The target is an NLRP3-like protein (NACHT, LRR and PYD domains-containing protein 3-like) from the American alligator, Alligator mississippiensis. The site is a mostly helical surface with an adjoining loop, and the binder is a nanobody of 122 residues.

Target sequence: MGCMDRRCADLESSLKHLGKAELKEFKVKLNKYKPQGGFQPVLWSELESADALDIVRVLRSHFLEPYALQVAADIMALINKKDLDSTLRQAHEAPSQGAQRRALYLEVLASLVGRALA

Starting nanobody: QVQLQESGGGLVQAGGSLRLSCAASGTGFIILSTGWYRQAPGKERELVAGIYLSGFTNYADSVKGRFTISRDNAKNTVYLQMNSLKPEDTAVYYCAVYAYDEDTDEFADKYWGQGTQVTVSS

Predicted structure:
Amino acid sequence: MGCMDRRCADLESSLKHLGKAELKEFKVKLNKYKPQGGFQPVLWSELESADALDIVRVLRSHFLEPYALQVAADIMALINKKDLDSTLRQAHEAPSQGAQRRALYLEVLASLVGRALA
Amino acid sequence: QVQLQESGGGLVQAGGSLRLSCAASGTGFIILSTGWYRQAPGKERELVAGIYLSGFTNYADSVKGRFTISRDNAKNTVYLQMNSLKPEDTAVYYCAVYAYDEDTDEFADKYWGQGTQVTVSS
């Protein structure tokens, strides 16, 4: 069953823009995320075989809105920051496909944060 | 471990301005968000404004249009510019940081400053 509201659909779309390795990293970071306010950590068993829609459902049921969107945004911003730092250490050349993918992360993040804060 | 230094509080007349600063120091962290919170006597601590790694900001309704949160990445410092201050803004203001520890590959517990008093007289 797909997303029934715009925030769910925006979040699913954002996660679908991640490549396979980045989606795995998102899952690892979500499993390690230290939530505020007495929420419980997400177990790896909930994430291991999850696709983008499954992850959206886990986020929304586990953390509730608007906090679920903030958790997703924190993790995506972290992944983008780490990828950018790694690229800058090793590259002295024109932007690569990695740089283009990171620009997509920033667009995705901006949409998520904008929706969460509206 | 992140260390926070707050400054800029004080006594000001209604209609006046103050700028709070929260300087973060330490190595091996990625700061995900910085927030300013306030707590008036007998009230619960409330979020006033936040700024995120993406650069987006949010504000409590009671301060929108009067307060501005900003960040100087070169100095690792977050500012809260408080304009058109009112007596109901009187509180202890705290900065808090949520960070990722690159050395341990772990999210850190939220770190709180010691607080700075803002008093707005009529």

Residues are numbered sequentially along each chain, without an antibody numbering scheme. All structures and outcomes here are computed predictions, and none has been tested in an experiment.

At the start, the nanobody's CDR1 residues I30 and L32 rest against target L78. In CDR2, Y52, L53 and F56 meet target Q70, A77 and V113, respectively. CDR3 faces a lysine-rich stretch, setting F107 among target K29, K32, Y33 and K34, with D105 and D109 forming salt bridges nearby. This design is the first running best. Every mutation is in the nanobody, and each step is built on the running best and compared with it.

In step 1, the variant with S33Y, L53I and A108D is predicted to lose affinity for the target. The new tyrosine only grazes target Q36, while binder K110 loses its hydrogen bond to that residue. I53 keeps the leucine's contact with target A77 and adds D74, and D108 stays at the edge of target K34, as the alanine did. The lost hydrogen bond may contribute, but the three mutations cannot be judged separately here.

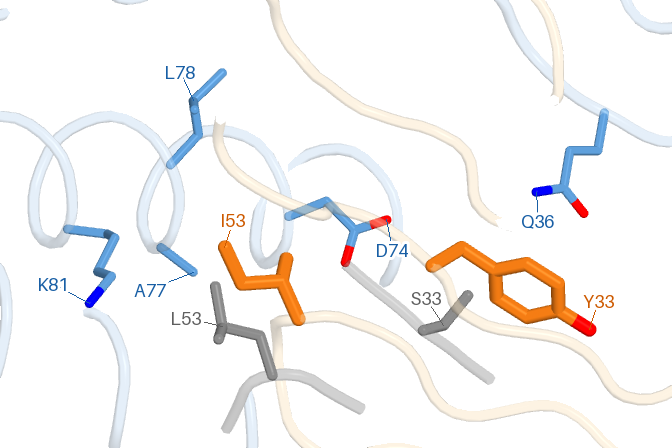
L53I and S33Y near target Q36, D74, A77 and L78, with old side chains in gray, new ones in orange and target residues in blue. The close-ups each come from a single predicted structure, whose polar contacts are dashed; some don't hold up in repeat predictions, and the text doesn't count them.

In step 2, I30W and L53W make the predicted interaction weaker than that of the running best. Both tryptophans reach more of the target: W30 adds A77 to L78 and K81, while W53 covers A73, A77 and L106 and hydrogen-bonds to D74. Binder E102 gains a salt bridge to target K81, and binder D105 loses its backbone hydrogen bond to target K32. The contacts do not readily explain the result, a reminder that touching more need not mean fitting better.

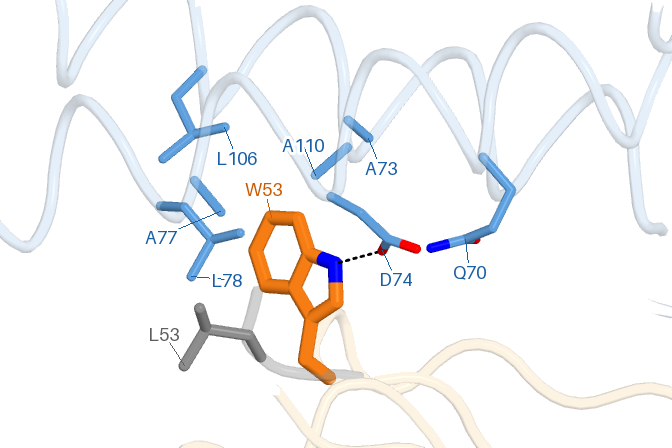
L53W among target A73, D74, A77 and L106.

Step 3, I30L with S33Y, is a large predicted loss for binding. Isoleucine lay against target L78 and K81, but leucine scarcely reaches L78, and the tyrosine finds no lasting partner. The nanobody shifts, and its L32, L53 and K110 come away from target L78, A77 and Q36. This pair seems to loosen the starting arrangement without supplying another.

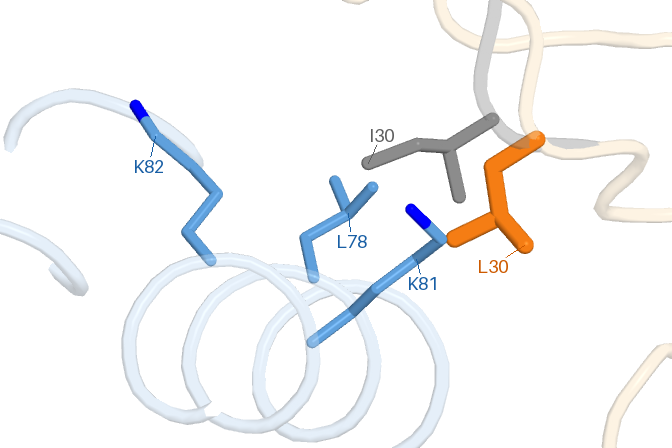
I30L beside target L78, K81 and K82.

The S33Y and A108D variant of step 4 is expected to lose much of its affinity. Neither side chain gains a real contact. Meanwhile, binder Y98 and K110 lose hydrogen bonds to target K34 and Q36, and binder D105 loses its salt bridge to K82. Step 1 differs only by including L53I and fares less badly, so that isoleucine appears to soften the loss in this setting.

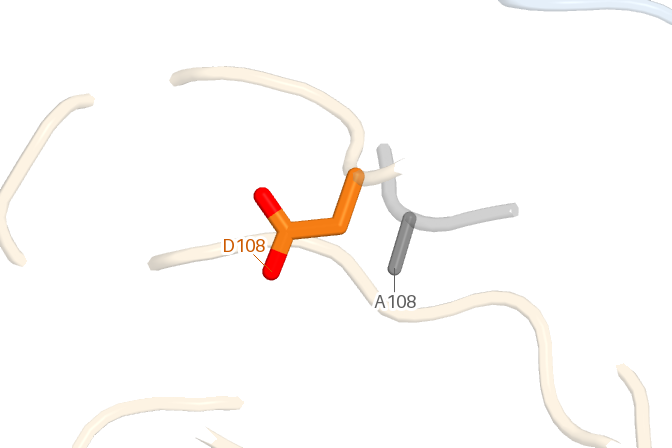
A108D, with no target residue close enough to be drawn.

In step 5, S33Y and Y98T weaken the modelled interaction. Binder Y98 lay against target Y33 and hydrogen-bonded to the K34 backbone, whereas the shorter threonine meets D74 in a shifted pose. The tyrosine at binder position 33 only brushes target Q70 and D74. Binder Y52 gains target A73, but I30, F56 and D105 let go of target L78, V113 and K29, which probably outweighs that gain.

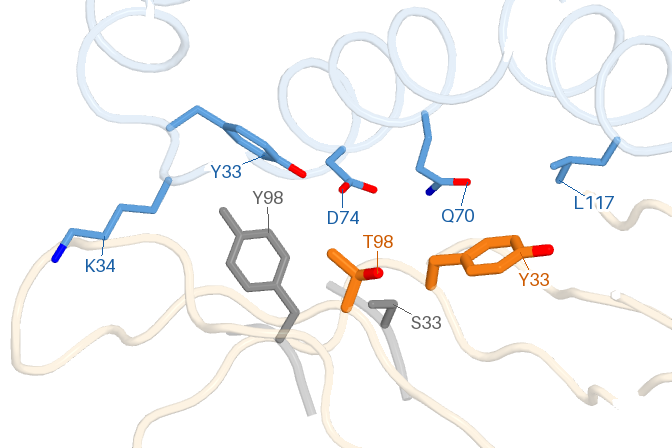
Y98T and S33Y with target Y33, K34, Q70 and D74.

Step 6 pairs F56L with N58P and is a predicted loss for binding. Leucine retains the phenylalanine's contact with target L117 but trades V113 for G114. Proline settles against L117, which the asparagine hardly reached, and binder Y52 gains a hydrogen bond to target Q70. These modest exchanges offer no clear explanation, although proline's restricted backbone could carry a cost.

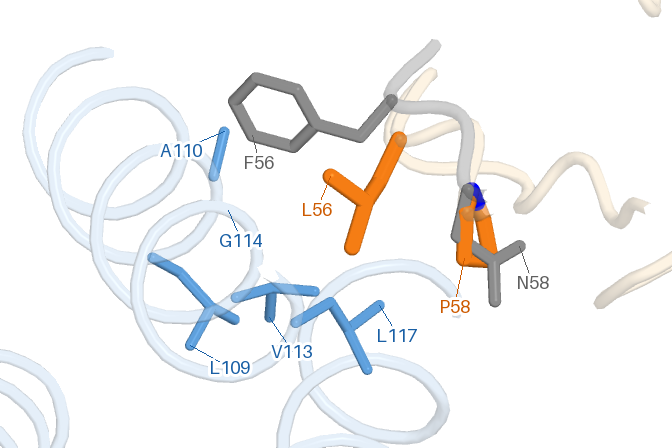
F56L and N58P beside target V113, G114 and L117.

In step 7, the S33Y and F56S variant is predicted to lose affinity. Serine gives up the ring's nonpolar contacts with target V113 and L117, and neither it nor the new tyrosine finds a steady partner. Binder K110 again loses its bond to target Q36. The likely problem is that contacts disappear with nothing to replace them.

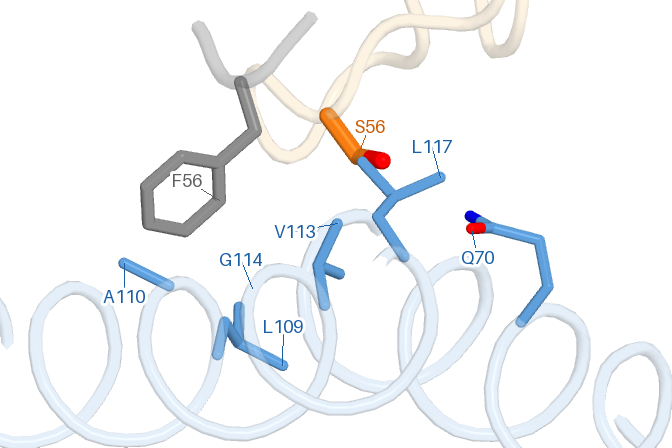
F56S near target Q70, V113 and L117.

Relative to the running best, L32E and Y100R in step 8 make the predicted interaction far weaker. Both original residues lay against target L78, and Y100 also met K29. The variant has no reliable pose, so its contacts are unknown. Putting charges beside a leucine, with arginine also near a lysine, is a plausible cause.

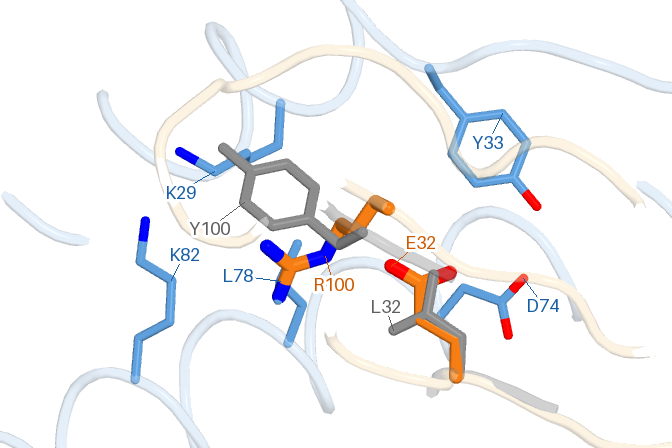
Y100R and L32E overlaid on the earlier design's pose, near target K29, D74 and L78.

Step 9, Y98L with F107D, is a large loss for computed binding, and the nanobody cannot be placed with confidence. Leucine removes the aromatic ring that met target Y33, and aspartate removes the one nestled among target K29, K32, Y33, K34 and L78. An acid might seem suited to lysines, but their long carbon stems also form a nonpolar surface, which phenylalanine probably covers better.

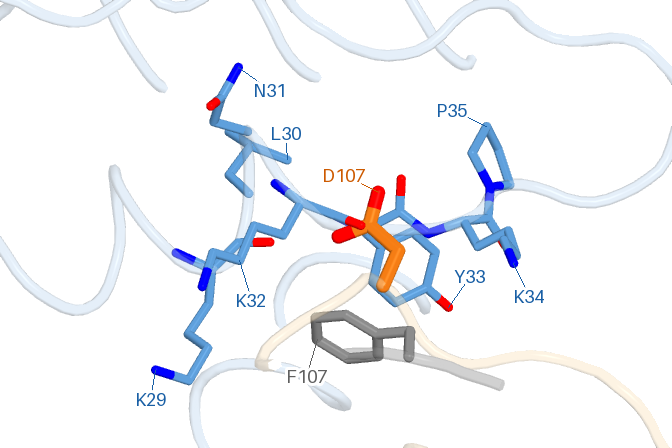
F107D overlaid on the earlier design's pose, among target K29, K32, Y33 and K34.

The I30L and Y52R variant of step 10 is expected to lose a great deal of affinity. It alters the residue against target L78 and K81 and swaps the ring against Q70 for a long, charged side chain. No dependable pose emerges, so the loss cannot be traced to either mutation.

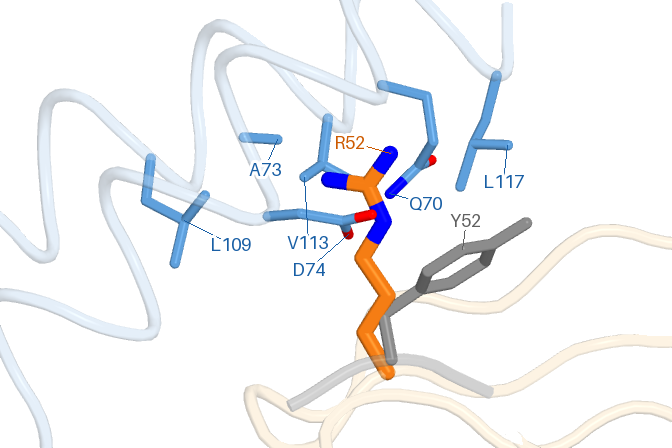
Y52R overlaid on the earlier design's pose, near target Q70, A73 and D74.

In step 11, N58R, Y100W and F107W make the predicted interaction much weaker, again leaving the pose uncertain. N58 had only a marginal contact with target L117, but Y100 and F107 both lay against target K29 and L78. Tryptophan preserves their aromatic character, so crowding by two larger rings is one possibility, though the arginine may also contribute.

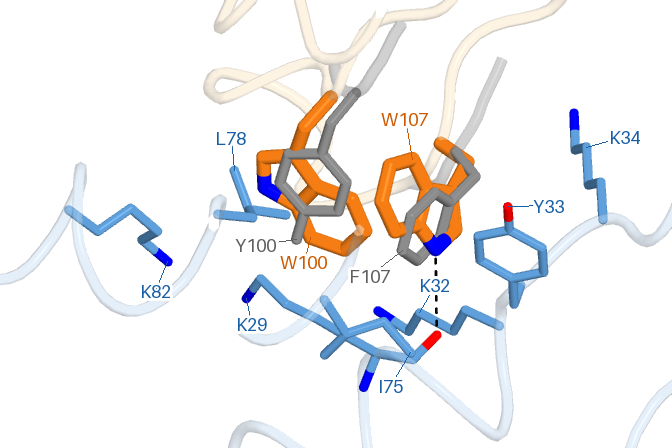
F107W and Y100W near target K29, K32, Y33 and L78.

Step 12, combining S33Y, Y52S and K110P, is a predicted gain for binding. The tyrosine at binder position 33 now lies against target Q36, while proline gives up the lysine's hydrogen bond there. S52 still touches target Q70 and adds a hydrogen bond to D74. Binder S54 gains target A73 and a backbone hydrogen bond to D74, and L53 gains L78, although Y98 leaves target Y33 and K34. S33Y has so far appeared only in losing variants, so its companions seem to matter, perhaps because the smaller residue at 52 makes room. All three mutations enter the running best.

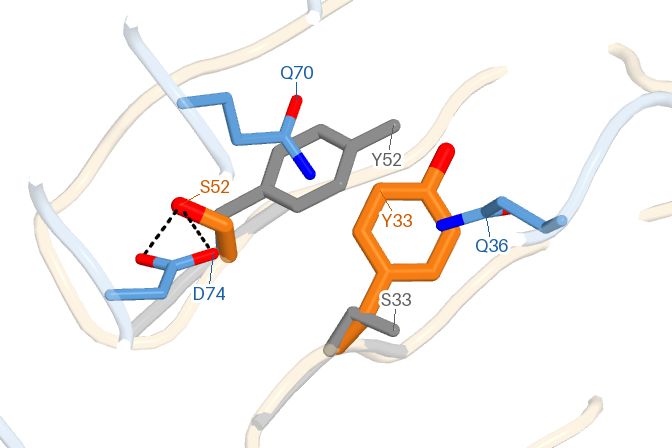
Y52S and S33Y with target Q36, Q70 and D74, the earlier binder overlaid on the variant's pose.

In step 13, the F56S and Y98T variant is predicted to gain affinity. F56 by now lay against a broad patch including target L69, A73 and V113. Serine instead hydrogen-bonds to target R7 and, through the backbone, to Q70. T98 meets target Y33 and hydrogen-bonds to Q36, which Y98 merely touched. As the pose shifts, binder Y33 gains target Y67 and a backbone hydrogen bond to Q36, and L32 gains D74, while S52 and L53 lose their hold on Q70, D74 and L78. Both mutations appeared in earlier losses, but here their small polar side chains find hydrogen-bond partners, which may explain the reversal. Both are carried forward.

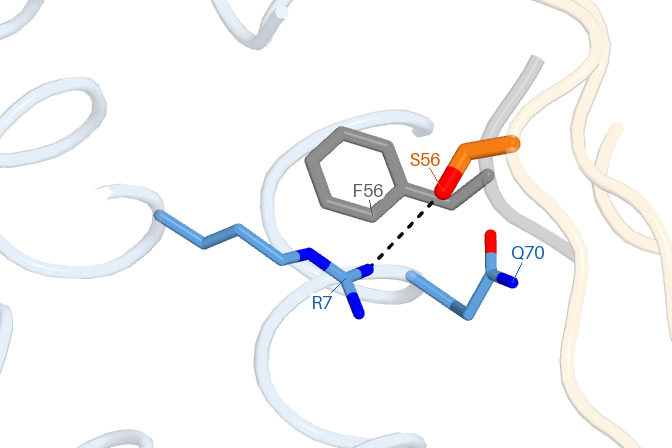
F56S with target R7 and Q70, the earlier binder overlaid on the variant's pose.

Relative to this running best, Y33S and F107R in step 14 make the modelled interaction far weaker, with no trustworthy pose. Serine removes the ring now lying against target Q36, Y67 and Q70. Arginine replaces the ring beside target K29, K32, Y33 and L78, bringing positive charge toward lysines. Either change could account for the loss.

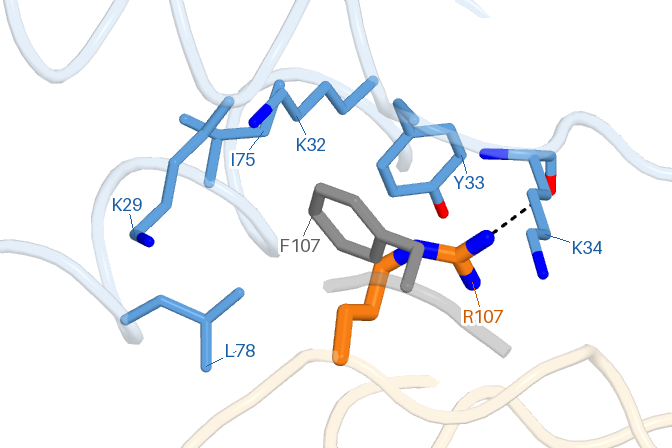
F107R among target K29, K32, Y33 and L78.

Step 15, I30L with G55Y, is a gain for predicted binding. Position 30 leaves target L78 and K81 for L109. Where glycine made no lasting contact, Y55 lies against target E107 and A110 and hydrogen-bonds to E107. Binder F29 gains a backbone hydrogen bond to target R102, and framework N73 reaches target L106 and E107. Binder L32 loses target L78, but binder E102 also escapes the like charge of target D85. I30L featured in two large losses, so its success here may depend on engaging this additional helical surface together with Y55. Both mutations join the running best.

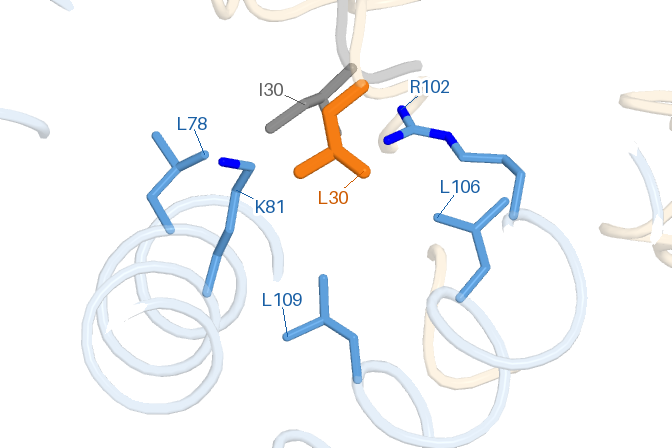
I30L with target L78, K81, R102, L106 and L109.

The G35R, S52T and A96Q variant of step 16 is expected to lose affinity heavily. Arginine reaches target Q70, where glycine only skimmed Q36. Threonine loses the serine's faint contacts with Q70 and A73, and glutamine loses the alanine's backbone hydrogen bond to Q36. The pose shifts, separating binder F29 and L30 from target R102 and L109 and breaking binder Y33's backbone bond to Q36. All three replacements add bulk, which may keep the surfaces from closing as before.

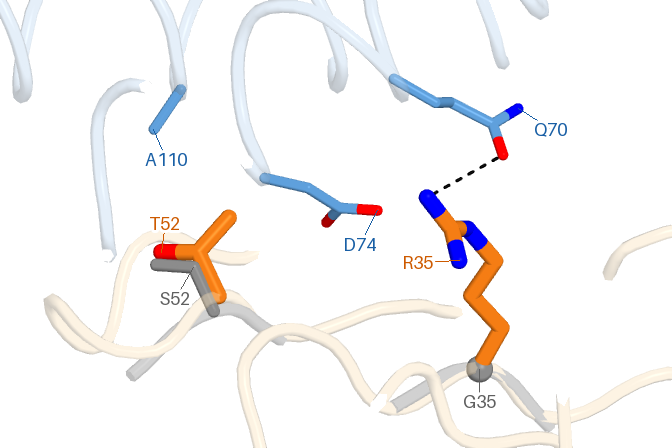
G35R and S52T near target Q70, D74 and A110, the earlier binder overlaid on the variant's pose.

In step 17, L30I and T98S make the predicted interaction weaker. Isoleucine returns from target L109 to L78 and K81. Serine keeps the hydrogen bond to target Q36 but, lacking threonine's methyl group, no longer touches target Y33. Binder L32 regains target L78, and L53 and T57 add backbone hydrogen bonds to D74 and Q70, yet L53 loses target L109 and N73 loses its bond to target E107. The exchange suggests that the contacts around target L109 and E107 are worth more, though T98S may share the cost.

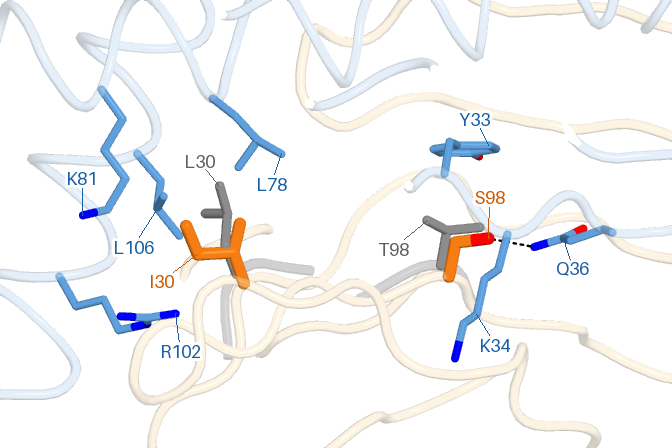
L30I and T98S with target Y33, Q36, L78, K81 and L106.

The overall best is therefore the design from step 15, carrying I30L, S33Y, Y52S, G55Y, F56S, Y98T and K110P. It is predicted to bind far better than the starting nanobody, and its interface is modelled with confidence.

Final nanobody: QVQLQESGGGLVQAGGSLRLSCAASGTGFLILYTGWYRQAPGKERELVAGISLSYSTNYADSVKGRFTISRDNAKNTVYLQMNSLKPEDTAVYYCAVTAYDEDTDEFADPYWGQGTQVTVSS

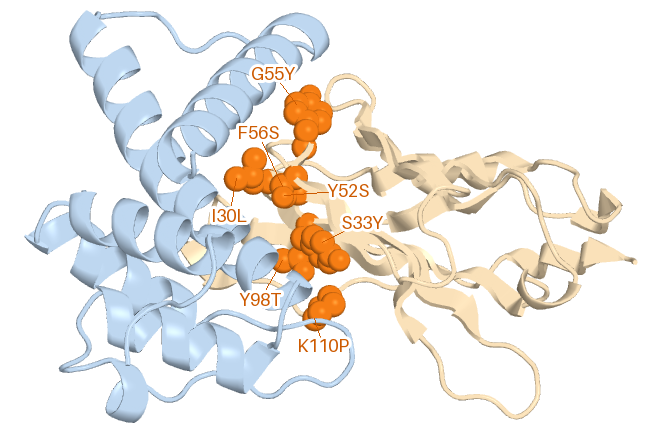
The whole final complex, with the target in pale blue, the binder in pale orange and side chains that differ from the start as orange spheres.

For this target, the predictions favor a binder that joins three regions. Around target K29, K32, Y33, K34 and L78, they favor aromatic Y100 and F107, flanked by acids: binder D105 and D109 pair with target K29 and K34, and binder E102 with target K81 and R102. Around target Q36, Y67, Q70 and D74, they favor tyrosine at binder position 33, small polar residues at 52, 56 and 98, and compact G35 and A96, with Y37 and P110 also meeting Q36. On the helix bearing target L106, E107, L109 and A110, they favor leucines at binder positions 30 and 53, with Y55 and N73 hydrogen-bonding to E107.

The predictions disfavor variants that put charge at binder positions 32, 52, 100 or 107, load the interface with tryptophans, or enlarge positions 35, 52 and 96 together. Because the mutations come in groups, these preferences apply most safely to combinations: S33Y, F56S, Y98T and I30L each appear in both losses and gains, depending on the residues around them.